The target is a putative PIN family toxin component of a toxin-antitoxin system from Lysobacter.

Target sequence: MADLFRHHPRRHPLIDAAPTATTFVLDTNAWLDLLVFTDPSLAGFADAARDGSVRIVTDHRAIAELERVLRYGVLRLDEAAARSHLDVTRRLATCIDVPAMTLPRCRDPDDQMFLEIAVAARADALLTRDAELLRMARRMAREHGVAVVAPSMWRDVSAQMSKR

Starting minibinder sequence: LSEELSRAERANKRGLDEHRARADPIREVLEGAVSAAESAGDEEGLREARRVLAEFSDEANGVVRKHLAVHKKLVKARRIVNALERQ

Here is the predicted structure of the unmutated complex.
Amino acid sequence: MADLFRHHPRRHPLIDAAPTATTFVLDTNAWLDLLVFTDPSLAGFADAARDGSVRIVTDHRAIAELERVLRYGVLRLDEAAARSHLDVTRRLATCIDVPAMTLPRCRDPDDQMFLEIAVAARADALLTRDAELLRMARRMAREHGVAVVAPSMWRDVSAQMSKR
Amino acid sequence: LSEELSRAERANKRGLDEHRARADPIREVLEGAVSAAESAGDEEGLREARRVLAEFSDEANGVVRKHLAVHKKLVKARRIVNALERQ
Repeated sequence: MADLFRHHPRRHPLIDAAPTATTFVLDTNAWLDLLVFTDPSLAGFADAARDGSVRIVTDHRAIAELERVLRYGVLRLDEAAARSHLDVTRRLATCIDVPAMTLPRCRDPDDQMFLEIAVAARADALLTRDAELLRMARRMAREHGVAVVAPSMWRDVSAQMSKR
Repeated sequence: LSEELSRAERANKRGLDEHRARADPIREVLEGAVSAAESAGDEEGLREARRVLAEFSDEANGVVRKHLAVHKKLVKARRIVNALERQ
């Protein structure tokens, strides 16, 4: 794989172009905080994604889970509302192909994909309220350079990246 | 097993619907207080109204997230029951 794409392992446009965008991955609940709950912890996040100061990365598995969750009866979203939220997700996020990889295993196998996406995207942070994912934060930062933080910390992450 | 899961799904949804019926009118009042303070130019009142709304919203959304977590477990349980019934 690396031999077929000899510049692939080192670079994508944001890194080589010295980009100002901070790259995030959101778990499913963080998407709901943004789309459904309009949670103050993510105030301004969508605007930052629209103006390019934030880049959100996802993959087909994470989109499929969000689609299923948006249709759960507990959320009381009709089909039009669920589709509208998915459309917003597709406009705000970049969908990537994530290769098979070996990573520390989180206890919930349904959450493993978010760690994989974050590493594949070289994300600055995975935004999550999940205690088991947050427990992995030190290992993910040390071994893969990916922060794992609560959604409320997104501005702090962006501020740290702009100082660098 | 399937009937028991259906009852648990309905009970979880019913509990959330009851929470929303109590919480949504309160949220609307708090949102109105923010708007009123904004219109009045009351900077101290606006700051306090926003703090109260944020605190209430965080608590109310926490309840929704807990019911969603239960629902996700019921979805996983449904997959198991369906697989067993195919045998």

All structures and mutation effects described here are computed predictions, with no experimental measurement behind them.

What does R20M/R65W do to the starting binder? R20, in helix 1, hydrogen-bonds to the backbone of target V74 and lies against target R76. R65, in helix 2, forms salt bridges with target D33 and D39 and touches target F37 and R129.

The pair is expected to hurt badly, and the binder can no longer be placed reliably. Losing the salt bridges to a bulky, neutral tryptophan is a plausible cause, though either mutation could be responsible.

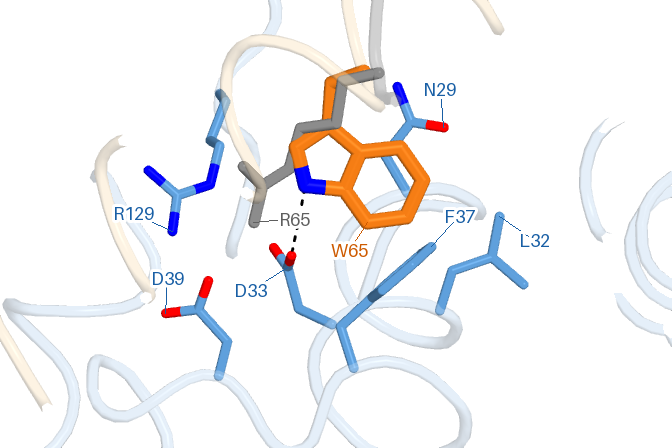
R65W, with the old side chain gray, the new one orange, and target residues including D33, F37 and D39 blue. Dashes in these pictures mark polar contacts in a single prediction; the description keeps to bonds found in a majority of the models.

How does L16K/R79N fare? Binder L16, in helix 1, rests on target V74, while R79, in helix 2, sits near the similarly charged target R68.

This design is also expected to hurt greatly, and it yields no trustworthy model of the complex. A charged lysine may suit the nonpolar valine poorly, but its effect cannot be separated from that of R79N.

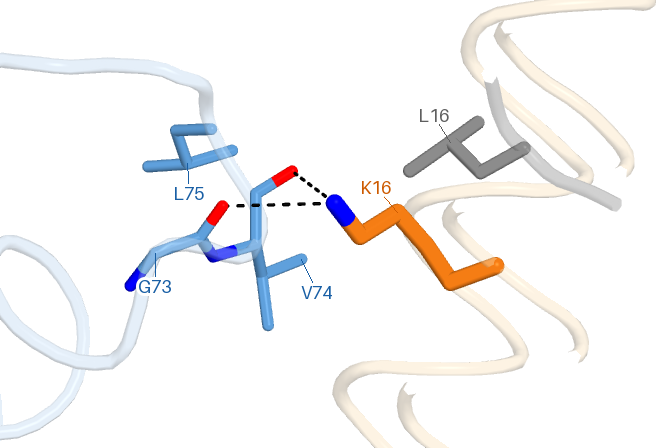
L16K beside target G73, V74 and L75.

What about K76H alone? This helix 2 lysine forms salt bridges with target D108 and D110.

The mutation is expected to hurt. H76 only grazes D110, probably because histidine is too short and too seldom charged to replace lysine. Elsewhere, binder D58 gains a salt bridge with target R129, while binder R65 and V75 lose touch with target F37 and Y72, respectively.

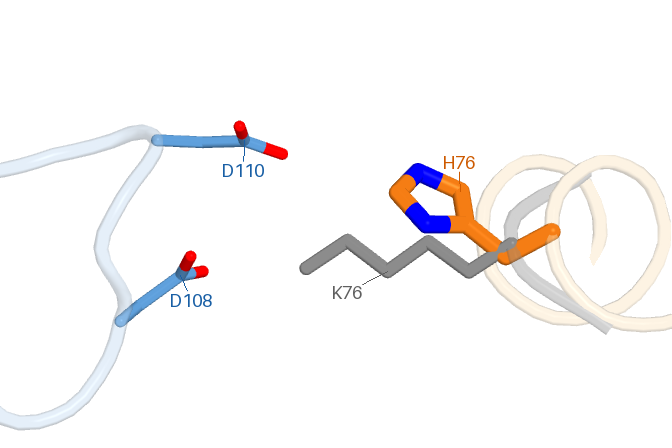
K76H with target D108 and D110.

Does L16I/H71E change the picture? Binder L16 touches target V74, and H71, in helix 2, lies against target Y72 and V74.

The combination is expected to help, and it replaces the starting binder as the parent sequence. Both new residues keep those contacts, E71 adds hydrogen bonds to the backbone of target G73 and V74, and binder H67 now reaches V74. A carboxylate is a good partner for backbone NH groups, which may explain the gain, although I16 could contribute too.

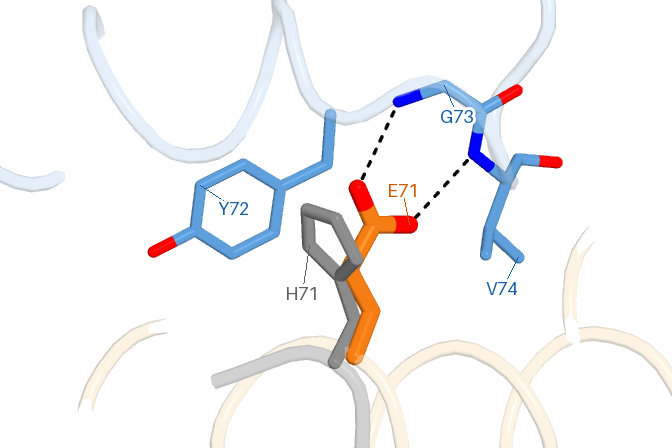
H71E next to target Y72, G73 and V74.

What follows from R20D/L68I? Binder R20 hydrogen-bonds to the backbone of target V74 and sits against the positive target R76. L68, in helix 2, nestles against target Y72 and L75.

This design is expected to hurt and is set aside. D20 forms a salt bridge with R76, I68 keeps the leucine's partners, and binder K72 gains contact with target Y72. However, binder positions 20 and 71 lose their hydrogen bonds to the target backbone, which may outweigh the new charge pair.

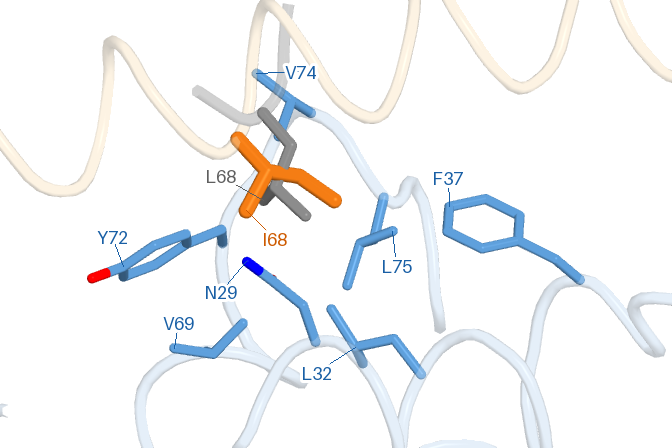
L68I among target residues including V69, Y72, V74 and L75.

What is the effect of S57T/H67Y, both in helix 2? S57 has no consistent contact with the target, and H67 touches target V74.

These mutations are expected to help, and both join the parent sequence. T57 still has no lasting partner, while Y67 stays on V74. The larger ring may cover the valine better, though the contacts are unchanged and do not show which mutation matters.

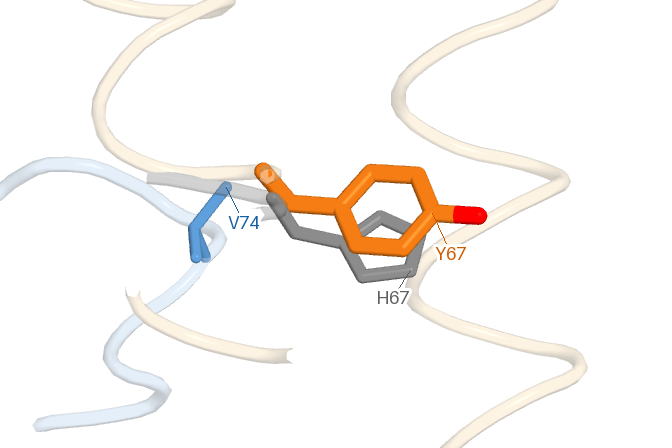
H67Y alongside target V74.

How does the binder respond to D58E/K76Y? D58, in helix 2, lies near the likewise negative target D39, and K76 pairs with target D108 and D110.

The changes are expected to hurt, so neither is kept. E58 remains close to D39, and Y76 finds no stable contact. The design probably suffers from giving up salt bridges with nothing in return.

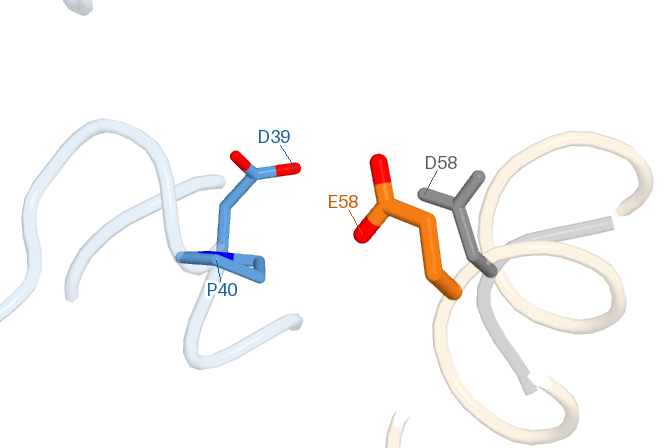
D58E near target D39 and P40.

What happens with L68H/V75L? Both helix 2 residues rest against target Y72, and L68 also meets target L75.

This pair is expected to hurt severely, leaving no dependable bound arrangement to inspect. A polar histidine may fit the hydrophobic patch poorly, or the larger leucine may crowd Y72.

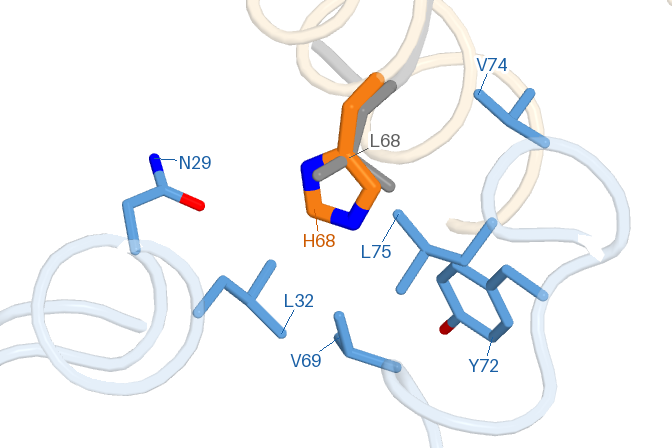
L68H with nearby target residues including L32, V69, Y72 and L75.

Where does N61K/L68I lead? Binder N61, in helix 2, touches target F37, while L68 sits against target Y72 and L75.

The design is expected to hurt a great deal. Yet K61 keeps the F37 contact, hydrogen-bonds to that residue's backbone and forms a salt bridge with target D39. I68 retains its neighbours, though binder E71 stops packing against target V74. These contacts hardly explain so large a setback. Both designs with L68I fare poorly, hinting that a beta-branched side chain fits badly there, but neither isolates it.

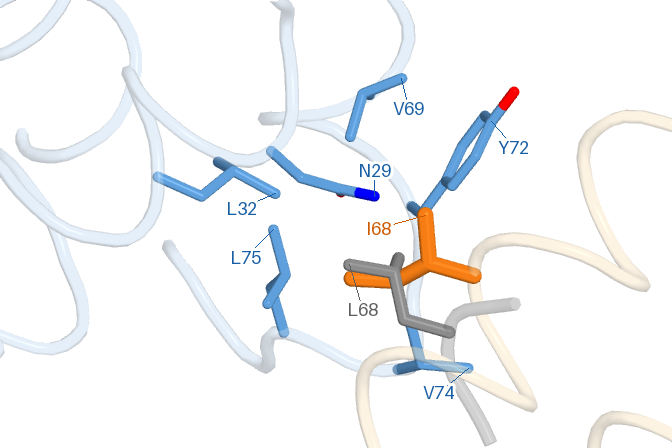
L68I shown with target residues including N29, L32, Y72 and L75.

What does L1S do? L1 lies in a loop at the binder's N terminus and makes no sustained contact with the target.

It is expected to make little difference and is not adopted. S1 has no regular partner either, as suits a position outside the interface.

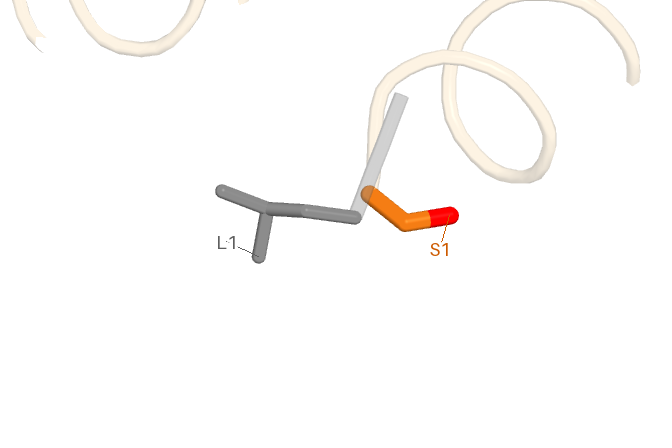
L1S, with no target residue near enough to be drawn.

And E71D? In the parent sequence, E71 lies against target Y72 and V74 and hydrogen-bonds to the backbone of target G73 and V74.

Shortening this side chain is expected to hurt sharply. D71 keeps only the packing against V74. Since the charge is the same, reach appears to be what counts.

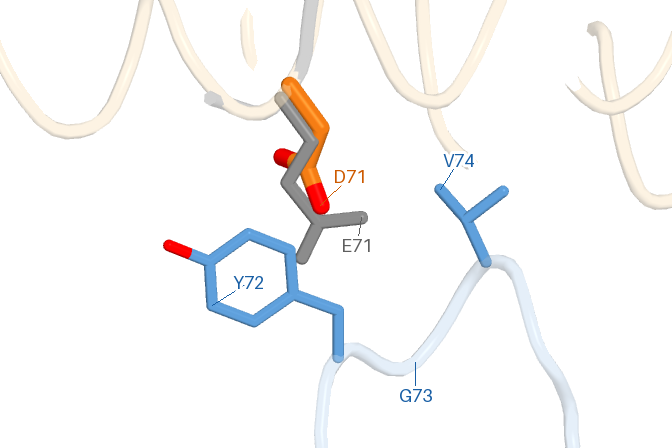
E71D beside target Y72, G73 and V74.

How does Y67R compare with the parent sequence? The binder's tyrosine rests on target V74.

Arginine is expected to hurt, so tyrosine stays. R67 still touches V74, and binder L68 now does too, so lost contacts do not account for the result. An aromatic ring may simply be a better cover for valine than a flexible, charged chain.

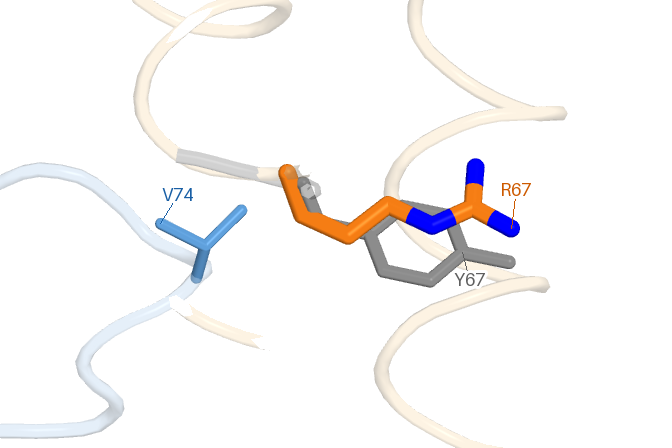
Y67R next to target V74.

What comes of R20Y? Binder R20 hydrogen-bonds to the backbone of target V74 and leans on target R76, bringing positive charges together.

This mutation is expected to help and enters the parent sequence. Y20 preserves both the hydrogen bond and the packing. The likely benefit is that it removes the repulsion while keeping the backbone bond, which aspartate at this position did not manage.

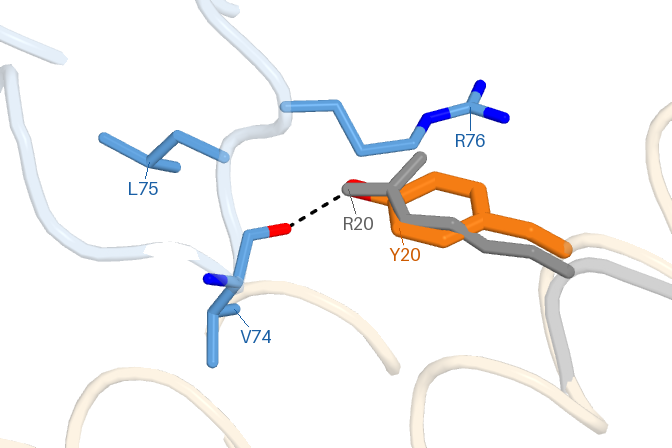
R20Y with target V74, L75 and R76.

What does E71Q bring? In the model of the new parent sequence, E71 touches target Y72 and V74, although its backbone hydrogen bonds no longer appear.

The swap is expected to be roughly neutral, and E71 is retained. Q71 keeps both contacts and hydrogen-bonds to the backbone of V74. Together with E71D, this suggests that length matters more than negative charge here.

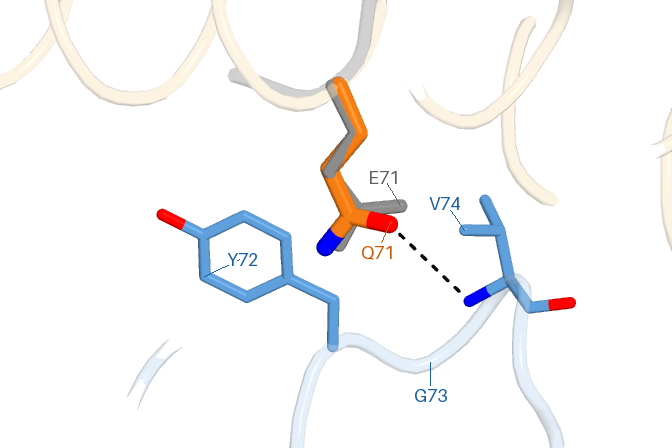
E71Q near target Y72, G73 and V74.

How does K72H/K76Y play out in helix 2? Binder K72 only brushes target Y72, while K76 forms salt bridges with target D108 and D110.

Predicted binding is about unchanged, and the parent sequence stands. Y76 has no persistent contact, but binder H72 lies against target Y72 and hydrogen-bonds to it. That gain may offset the lost salt bridges, which would explain why the other designs lacking K76 are expected to hurt and this one is not.

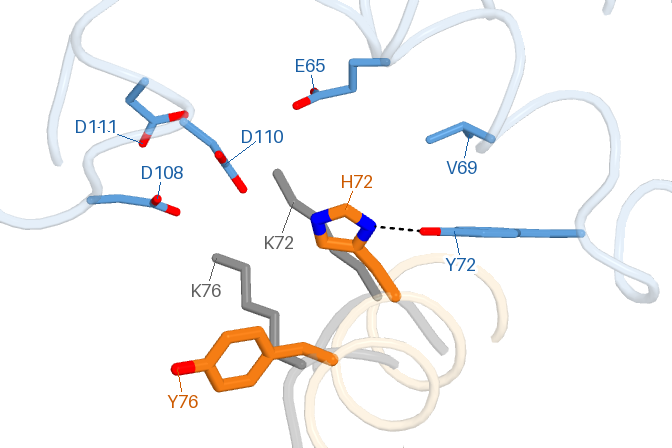
K72H/K76Y with target residues including V69, Y72, D108 and D110.

The best design overall carries L16I/R20Y/S57T/H67Y/H71E. It is predicted to be a far better binder than the starting sequence, and its interface is modelled with confidence.

Final sequence: LSEELSRAERANKRGIDEHYARADPIREVLEGAVSAAESAGDEEGLREARRVLAEFTDEANGVVRKYLAVEKKLVKARRIVNALERQ

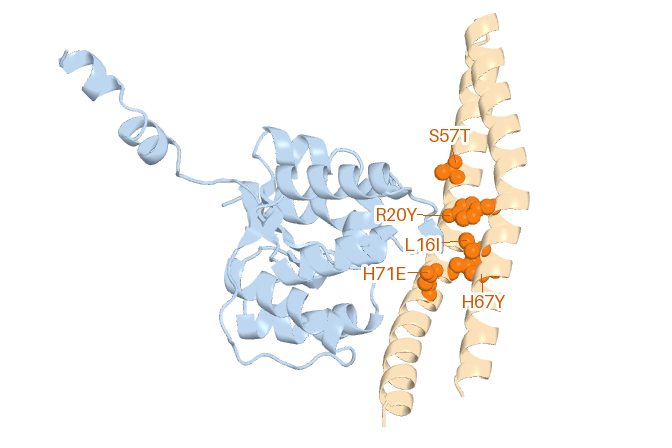
The whole final complex, with the target pale blue, the binder pale orange, and side chains that differ from the start as orange spheres.

The predictions favor a binder that wraps the target's stretch from Y72 to R76. Nonpolar side chains at binder positions 16, 68 and 75 meet target Y72, V74 and L75, and tyrosine is the preferred residue among those tried at 67. Position 20 does best with tyrosine, which lies against target R76 without repelling it and bonds to the backbone of target V74. Position 71 calls for a polar side chain with the reach of glutamate or glutamine.

Around this patch, the models favor complementary charges: binder D24 with target R76, binder R65 with target D33 and D39, and binder K76 with target D108 and D110. Binder N61 and V64 cover target F37. The clearest things to avoid are aspartate at 71, arginine at 67 and losing K76 without compensation. Replacing L68 or R65, or putting lysine at 16, also looks risky, though that evidence comes only from paired mutations.